The target is a DUF2442 domain-containing protein from Comamonadaceae.

Target sequence: MTAGQSTITAVTALADGVLQLTFADGETVRVDVKPIIGRHPTLRELADPAVFSRAAVGEWGGTVTWGADALELAADNLRARAAQ

Starting nanobody, numbered sequentially along the chain: QVQLQESGGGLVQAGGSLRLSCAASGSISSIKDMGWYRQAPGKQRELVAHSTSDGRTYYADSVKGRFTISRDNAKNTVYLQMNSLKPEDTAVYYCNALVIIRPGRNKDYWGQGTQVTVSS

Predicted structure:
Amino acid sequence: MTAGQSTITAVTALADGVLQLTFADGETVRVDVKPIIGRHPTLRELADPAVFSRAAVGEWGGTVTWGADALELAADNLRARAAQ
Amino acid sequence: QVQLQESGGGLVQAGGSLRLSCAASGSISSIKDMGWYRQAPGKQRELVAHSTSDGRTYYADSVKGRFTISRDNAKNTVYLQMNSLKPEDTAVYYCNALVIIRPGRNKDYWGQGTQVTVSS
């Protein structure tokens, strides 16, 4: 977690397309991913609450993953969005 | 680390043409879904043109037949060719893209915007 990357240690899928993310430095944020999902057909399956609720910490804490190919979002990108 | 930078905006007379570019820099593998959006003063940002990862394109009705979205994957660059420009096309134009660093790792980015001004 020391390589200047945002490393996720926990993720919770909340209602209405919101993720709660905890990072290795202890910071916890909430990010609304509905706009990202809406802009990108590659991510359309994430609009289904049954799919979205399966959010998990991805490889090395570098992503949030929903298990299937192409259904991961990068941790640093999500962190930057939460700061806005 | 990844940045999207628009260029090609400027002042042009009605009937003229401009070609906007959006270059992705940083360590990326490819650009998946992308779109060009615009925002005129006092208005909400609106979708102008979209290119999906599976090759489909969409254009707002107001620009159909005049604007063409395209891409150059070797340069990680996407384009908007704007022909027959009208004063109502005046806006800041933004690109938005879903990019891949490596398989499965998706990132959503916006560019900083480039001004297009069409004089009557």
């Amino acid at each position: 977690m020391t390589a200047g990357q945002s490393t996720i240690t926990a993720v919770t899928a909340l209602a209405d397309g919101v993720l709660q993310l905890t990072f290795a430095d202890g910071e916890t944020v909430r990010v609304d991913v509905k706009p990202i999902i809406g802009r990108h057909p590659t991510l359309r399956e994430l609009a289904d609450p049954a799919v979205f609720s399966r959010a998990a910490v991805g490889e090395w804490g570098g992503t949030v993953t929903w298990g299937a190919d192409a259904l991961e979002l990068a941790a640093d990108n999500l962190r930057a969005r939460a700061a806005q | 680390q990844v940045q999207l930078q628009e260029s090609g905006g400027g002042l042009v007379q009605a009937g003229g043409s401009l070609r906007l570019s959006c270059a992705a820099s940083g360590s990326i593998s490819s650009i998946k879904d992308m779109g060009w959006y615009r925002q005129a003063p006092g208005k909400q940002r609106e979708l102008v043109a979209h290119s999906t990862s599976d090759g489909r394109t969409y254009y707002a009705d107001s620009v159909k037949g005049r604007f063409t979205i395209s891409r150059d994957n070797a340069k990680n660059t996407v384009y908007l060719q704007m022909n027959s420009l009208k004063p109502e096309d005046t806006a800041v134009y933004y690109c938005n893209a879903l990019v891949i660093i490596r398989p499965g790792r998706n990132k959503d980015y916006w560019g900083q915007g480039t001004q297009v001004t069409v004089s009557s």

All structures and changes in binding described here are computed predictions, and none has been confirmed by measurement.

## Round 1: G104Q and D108N

Both substitutions fall in the binder's CDR3. Gly104 grazes the target's Glu72, while Asp108 forms a salt bridge with Arg39, hydrogen-bonds to His40 and Asn77, and rests on Ile36. The variant is inferior by the score, so the starting design remains the reference. No reliable pose emerges. Losing the charge that pairs with Arg39 is a plausible cause, though Gln104 may contribute.

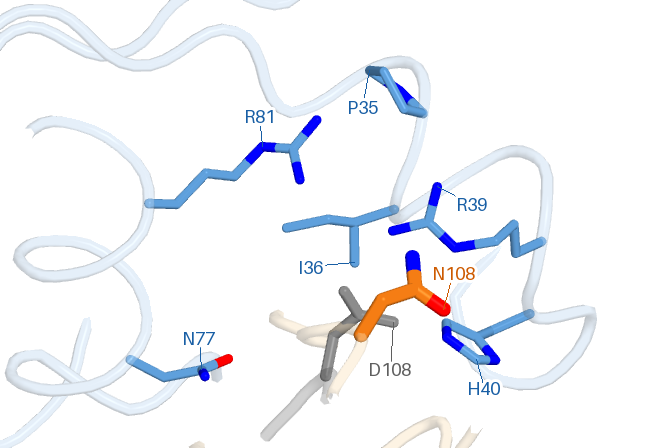
D108N overlaid on the reference pose near the target's Ile36, Arg39, His40 and Asn77, with the old side chain gray, the new one orange and target residues blue. Each close-up shows one of several predicted models, with close polar atoms joined by dashes; the text goes by what most predictions agree on, which may be fewer bonds.

## Round 2: K32H

In CDR1, Lys32 lies against Thr42 in a target loop. With histidine there, predicted affinity is lower, and the reference stands. The variant cannot be placed confidently; perhaps a short, rigid ring suits this spot less than a flexible chain.

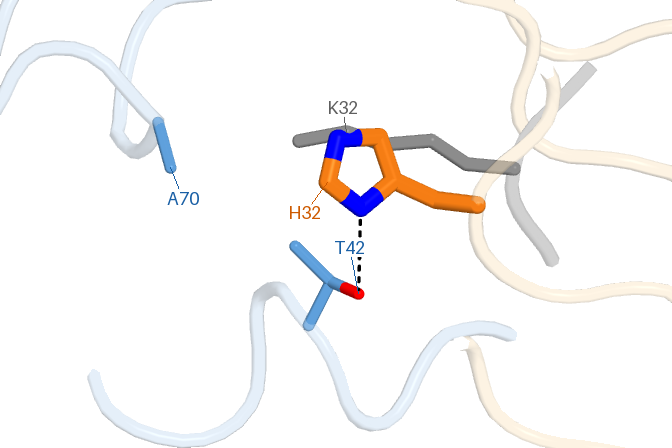
K32H beside the target's Thr42 and Ala70.

## Round 3: R105T and D108H

CDR3's Arg105 lies across the target's Gly62, Thr63 and Ala74, and Asp108 pairs with Arg39. The double variant is far less likely to bind, by the model, and is dropped. Its pose is uncertain. Threonine lacks arginine's reach and histidine lacks aspartate's negative charge, so either could be responsible.

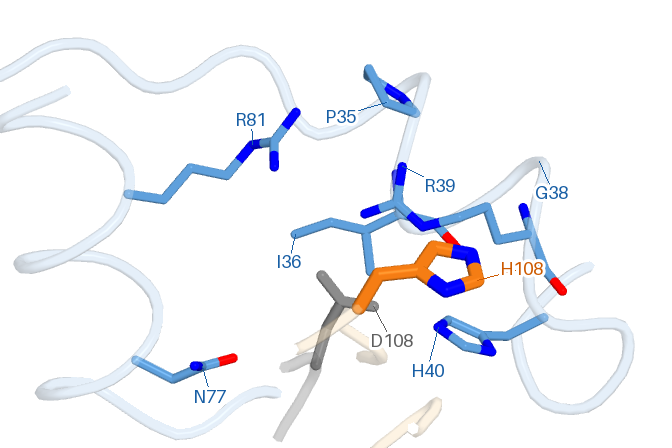
D108H overlaid on the reference pose, among the target's Ile36, Arg39, His40, Asn77 and Arg81.

## Round 4: K107Y

Lys107 in CDR3 touches the target's Ala74 and Asn77 and forms a salt bridge with Asp76. Predicted affinity is much higher with tyrosine, and this variant becomes the reference. Tyr107 packs against Ala74, Asp76 and Asn77 and hydrogen-bonds to Asp76, while the binder's Asn96 stops packing against Arg39. A broad ring with a polar tip probably covers this junction of strand and helix well enough to outweigh the lost salt bridge.

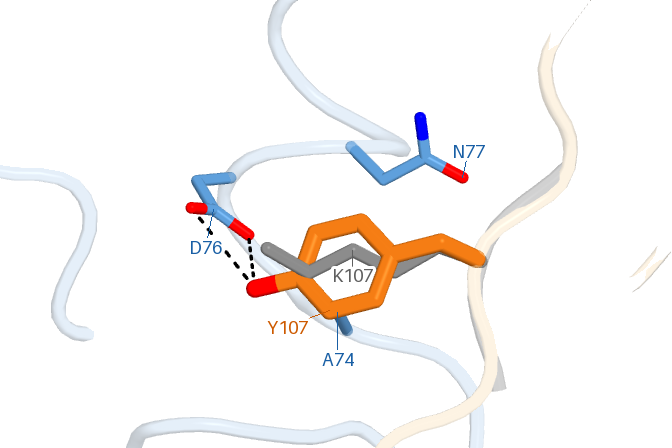
K107Y with the target's Ala74, Asp76 and Asn77.

## Round 5: Y107Q

Glutamine replaces Tyr107, which covers the target's Ala74, Asp76 and Asn77. The result is far inferior by the score, and tyrosine stays. Gln107 still touches Ala74 and Asn77 and hydrogen-bonds to Asp76, but no longer packs against Asp76. The hydrogen bond alone appears insufficient without the ring's surface.

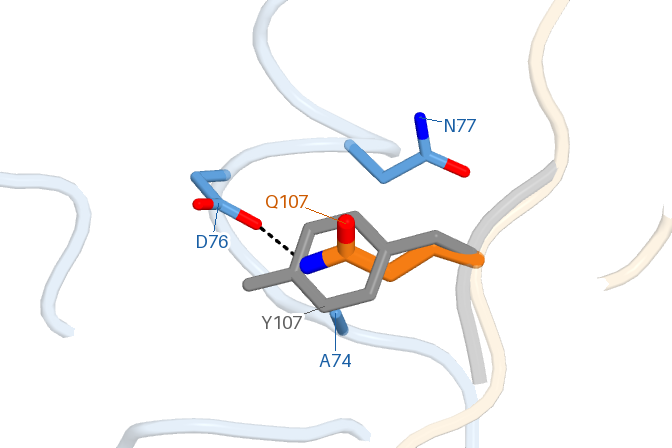
Y107Q beside the target's Ala74, Asp76 and Asn77.

## Round 6: Y107T

The same tyrosine, hydrogen-bonded to the target's Asp76, becomes threonine. By the model, binding is much less likely, so the reference holds. There is no dependable pose. Threonine has a hydroxyl too, but probably holds it too near the backbone to do tyrosine's job.

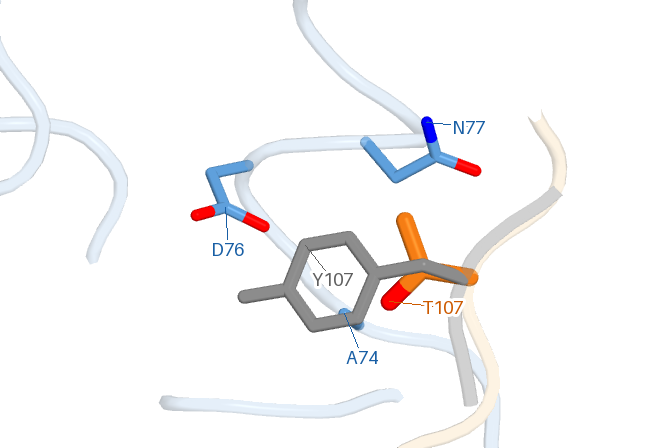
Y107T with the target's Ala74, Asp76 and Asn77.

## Round 7: D33Q

Asp33 in CDR1 sits against the target's His40 and Pro41 and hydrogen-bonds to both the backbone and side chain of Thr42. Glutamine gives a much lower predicted affinity and is discarded. The complex has no well-defined pose. This loop may need a short carboxylate, and glutamine is both longer and neutral.

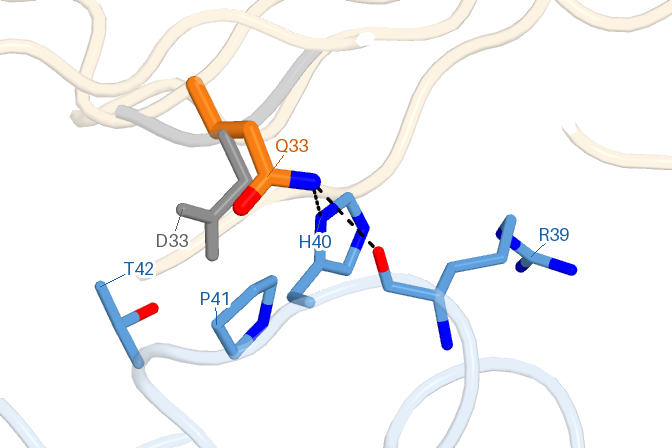
D33Q at the target's Arg39, His40, Pro41 and Thr42.

## Round 8: D33S and Y107F

The binder's Asp33 hydrogen-bonds to the target's Thr42, and its Tyr107 to Asp76. Replacing both leaves a design far inferior by the score, and neither substitution is kept. No trustworthy pose is found. Serine gives up the carboxylate and phenylalanine the hydroxyl, but the pairing hides how much the hydroxyl alone matters.

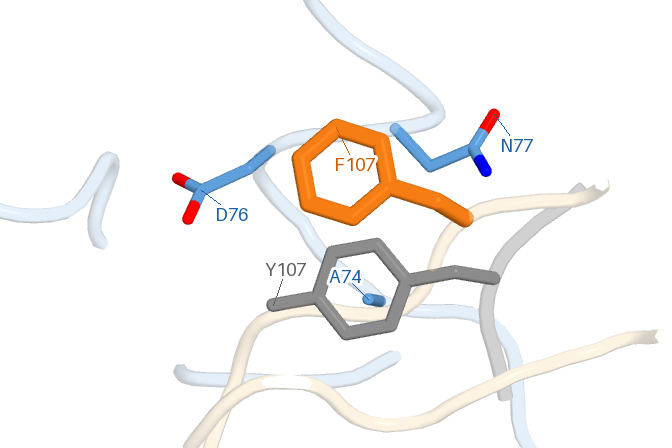
Y107F near the target's Ala74, Asp76 and Asn77.

## Round 9: I101L and Y107K

Ile101 in CDR3 has no consistent target contact, while Tyr107, on the target's Ala74, Asp76 and Asn77, reverts to lysine. Predicted affinity is far lower, and the reference is unchanged. The pose is unresolved. Undoing the gain of round 4 could account for this, although an effect of Leu101 cannot be excluded.

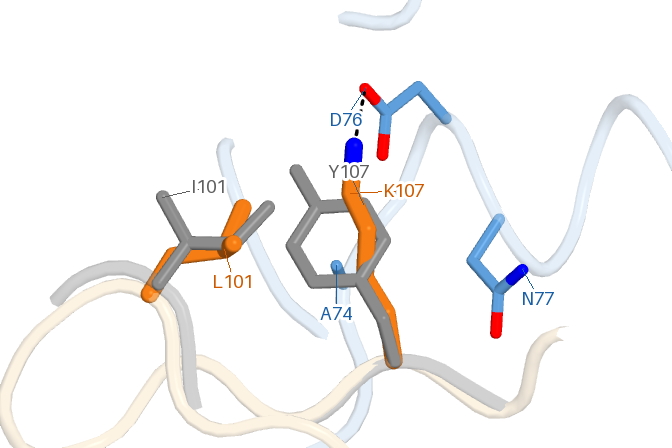
Y107K and I101L, with the target's Ala74, Asp76 and Asn77.

## Round 10: N96F and G104H

In CDR3, Asn96 hydrogen-bonds to the target's Arg39 and His40, and Gly104 only brushes Thr63, Asp69 and Glu72. This variant is less likely to bind, by the model, and is set aside.

Phe96 now packs against Arg39 and His40, and His104 against Asp69 and Glu72. The binder's Asn106 gains a backbone hydrogen bond with Glu72 and its Trp110 reaches Arg81, but its His50 and Ser53 lose hydrogen bonds to Arg39 and Thr42. The added packing may not repay the lost polar contacts, though the two substitutions cannot be judged separately.

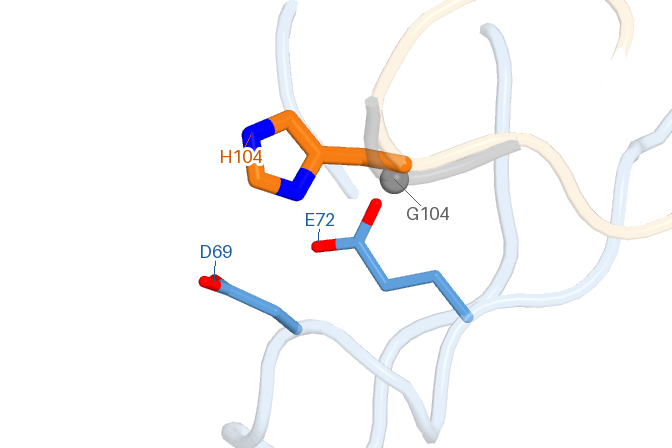
G104H beside the target's Asp69 and Glu72.

## Round 11: Y107D

Aspartate takes the place of Tyr107, which spans the target's Ala74, Asp76 and Asn77. By the score it is far inferior, and tyrosine is retained. Asp107 reaches only Ala74, packing against it and hydrogen-bonding to its backbone. The binder's Asp108 gains packing on His40, but its Arg105 leaves Gly62 and its Asn106 loses the backbone bond with Ala74. A short acid probably covers too little and may be repelled by Asp76.

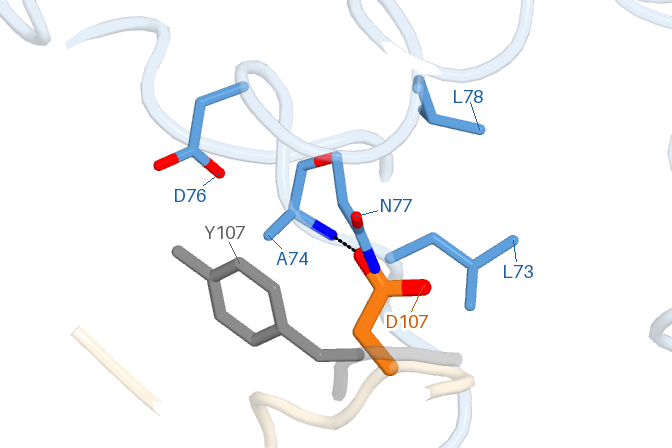
Y107D among the target's Leu73, Ala74, Asp76, Asn77 and Leu78.

## Round 12: Y107L

Tyr107, with its packing and hydrogen bond on the target's Asp76, is exchanged for leucine. Predicted affinity is much lower, so the reference carries on. Leu107 touches Ala74 and Asn77 but misses Asp76 entirely, suggesting that hydrophobic bulk alone does not satisfy this partly polar patch.

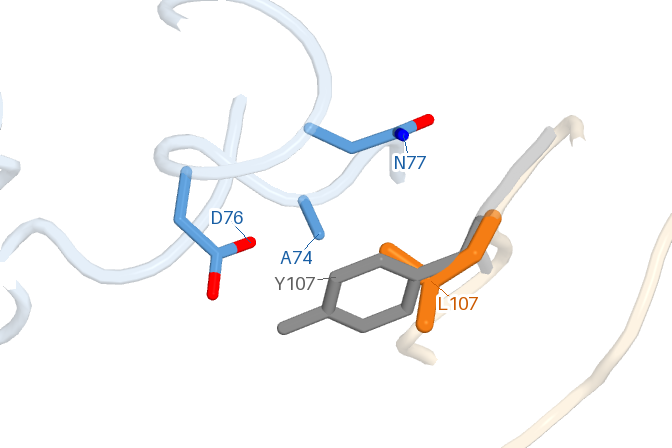
Y107L against the target's Ala74, Asp76 and Asn77.

## Round 13: D33E

This substitution lengthens Asp33, which contacts the target's His40, Pro41 and Thr42, while preserving its charge. The model makes the variant far less likely to bind, and aspartate stays. Glu33 keeps the hydrogen bonds to Thr42 and packs against His40 and Thr42, but loses Pro41. Elsewhere, the binder's Asn106 gains a backbone bond with Glu72. These modest shifts do not fully explain so large a drop, though the fit may depend closely on side-chain length.

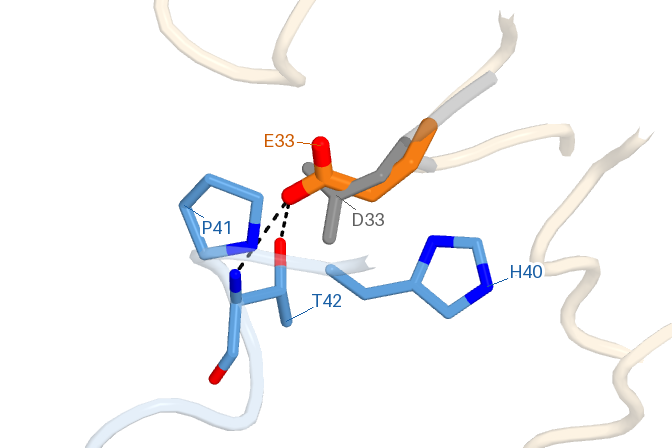
D33E at the target's His40, Pro41 and Thr42.

## Round 14: D33I and G104A

The binder's Asp33 is hydrogen-bonded to the target's Thr42, whereas Gly104 just skims Thr63, Asp69 and Glu72. Together the substitutions are far inferior by the score, and both are dropped. No convincing pose results. Isoleucine's side chain cannot hydrogen-bond to Thr42, a likely cost, but Ala104 may also play a part.

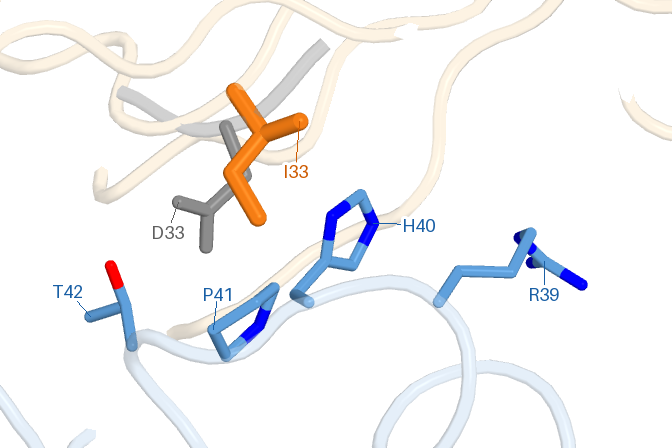
D33I overlaid on the reference pose, with the target's Arg39, His40, Pro41 and Thr42.

## Round 15: T52D and G104D

Thr52 in CDR2 rests on the target's Pro41, and Gly104 in CDR3 lightly touches Thr63, Asp69 and Glu72. With aspartate at both positions, predicted affinity is higher, and this design becomes the reference.

Asp52 still rests on Pro41, and Asp104 only grazes Glu72. The binder's Asn106 gains a backbone hydrogen bond with Glu72, while its Ser53 loses the bond to Thr42. The same Asn106 bond appeared in rounds 10 and 13, so the contacts do not explain the gain, and neither substitution can be credited alone.

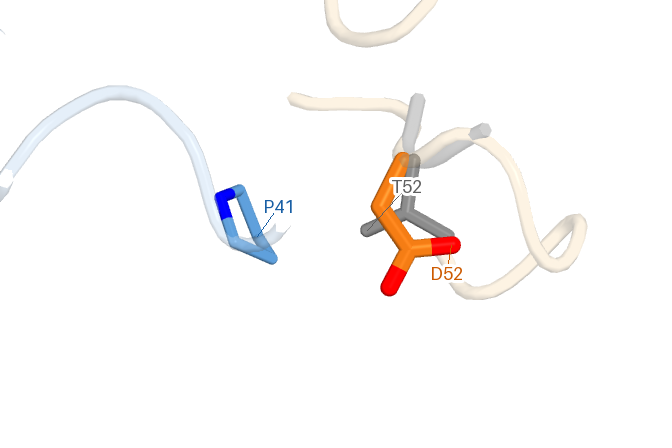
T52D beside the target's Pro41.

## Round 16: L98F and Y107L

CDR3's Leu98 nestles against the target's His40, Thr42 and Leu43, and Tyr107 covers Ala74, Asp76 and Asn77. Binding is much less likely, by the model, and the reference stands. The pose is in doubt. Leu107 was already costly by itself, so this says little about phenylalanine at position 98.

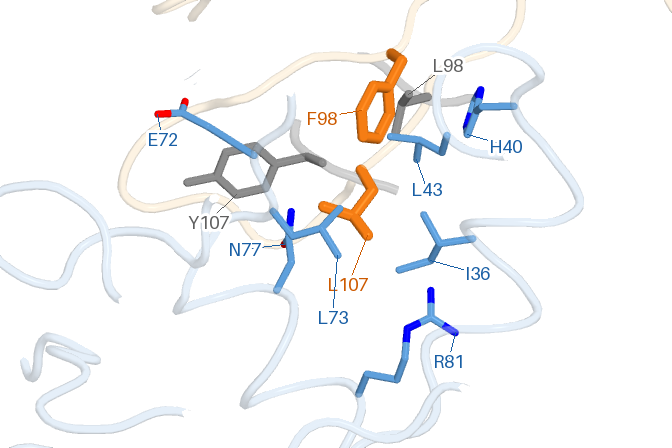
Y107L and L98F, with target residues including Ile36, His40, Leu43 and Asn77.

## Round 17: N96R and Y109D

The binder's Asn96 hydrogen-bonds to the target's Arg39 and His40, while Tyr109 in CDR3 has only a glancing contact with Asn77. The pair is far inferior by the score and is not kept. The model settles on no clear pose. A long, positive side chain beside Arg39 could crowd or repel it, though Asp109 may share the blame.

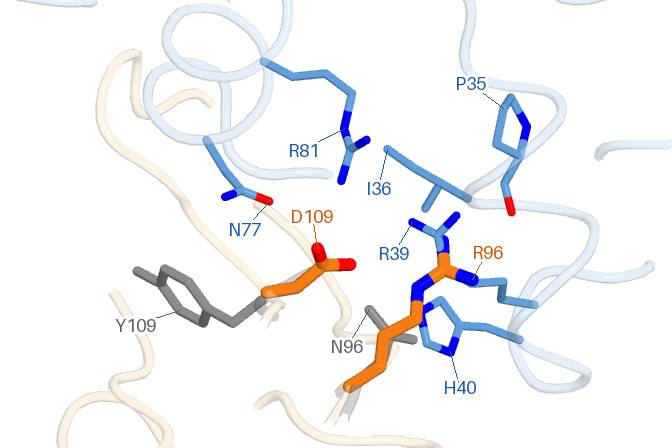
N96R and Y109D overlaid on the reference pose, near the target's Ile36, Arg39, His40, Asn77 and Arg81.

## Round 18: N106Y and Y107H

Asn106 in CDR3 pairs backbone to backbone with the target's strand at Glu72 and Ala74, and also hydrogen-bonds to the Glu72 backbone through its side chain. Its neighbor Tyr107 bonds to Asp76. Predicted affinity is far lower for this variant, which is discarded.

Tyr106 preserves the backbone pairing and touches Thr42 and Leu71, but loses the side-chain bond. His107 contacts Ala74 and Asn77 without reaching Asp76. The binder's Arg105 also leaves Gly62, and its Arg56 comes near the target's like-charged Arg44. The smaller ring at 107 is a plausible cause, but is not isolated here.

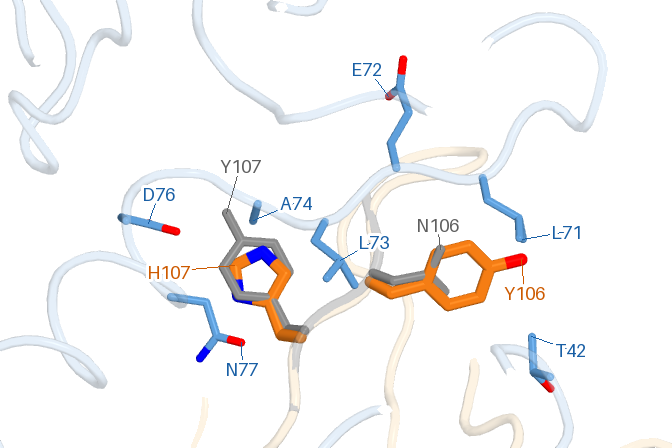
N106Y and Y107H, with the target's Thr42, Leu71, Glu72, Ala74, Asp76 and Asn77.

## Round 19: Y107Q

Glutamine again replaces Tyr107 over the target's Ala74, Asp76 and Asn77, now in a binder carrying Asp52 and Asp104. It is far less likely to bind, by the model, and tyrosine remains. This time no reliable pose is obtained. As in round 5, the missing ring is the likely reason.

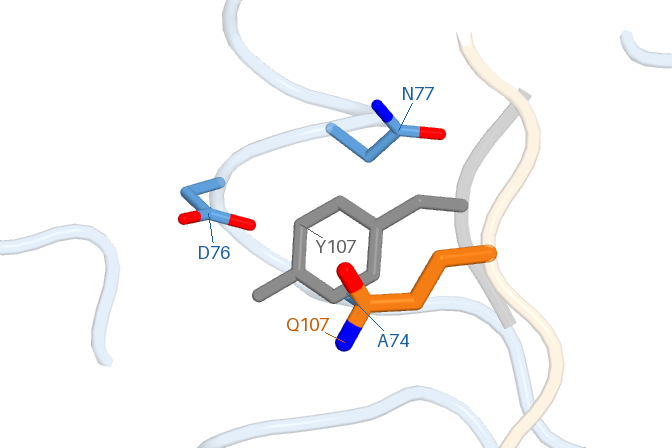
Y107Q near the target's Ala74, Asp76 and Asn77.

## What the predictions favor

The best design is the reference from round 15, carrying T52D, G104D and K107Y. Its predicted affinity is much higher than that of the starting design, and its interface is modelled with confidence.

Final sequence: QVQLQESGGGLVQAGGSLRLSCAASGSISSIKDMGWYRQAPGKQRELVAHSDSDGRTYYADSVKGRFTISRDNAKNTVYLQMNSLKPEDTAVYYCNALVIIRPDRNYDYWGQGTQVTVSS

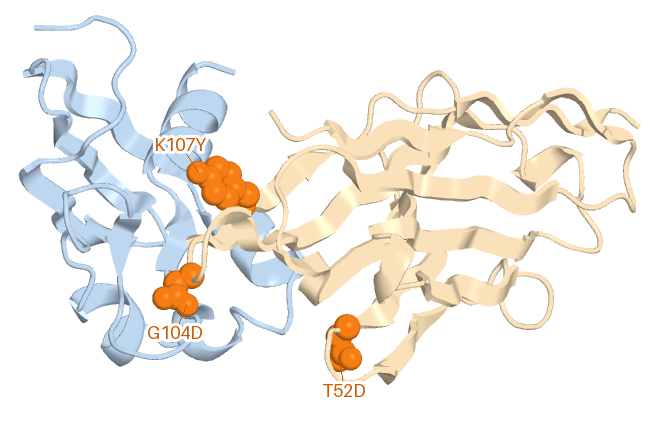
The whole final complex, with the target pale blue, the binder pale orange and the side chains that differ from the start as orange spheres.

The predictions most clearly favor tyrosine at binder position 107, where a broad ring covers the target's Ala74, Asp76 and Asn77 and a hydroxyl bonds to Asp76. At position 33 they favor aspartate, a short acid fitted to the His40–Thr42 loop, where even glutamate fares much worse.

Around the target's Arg39 and His40, the modelled interface relies on the binder's Asp108, which forms salt bridges with Arg39 and Arg81, and on the small, polar Asn96. The binder's His50 bonds to the Arg39 backbone, and its framework residues Tyr37 and Trp110 pack against that arginine. Leu98 supplies hydrophobic contact with the target's His40, Thr42 and Leu43, while Arg105 lies over Gly62, Thr63 and Ala74, and Asn106 pairs with the strand at Glu72 and Ala74. These positions were changed only in pairs or not at all, so their requirements are less certain. Aspartates at 52 and 104 are favored together, for unclear reasons.

The predictions argue against smaller or non-aromatic residues at 107, longer or neutral ones at 33, and histidine at 32. More tentatively, they disfavor removing the negative charge at 108 or placing a bulky or positive side chain at 96, next to the target's Arg39.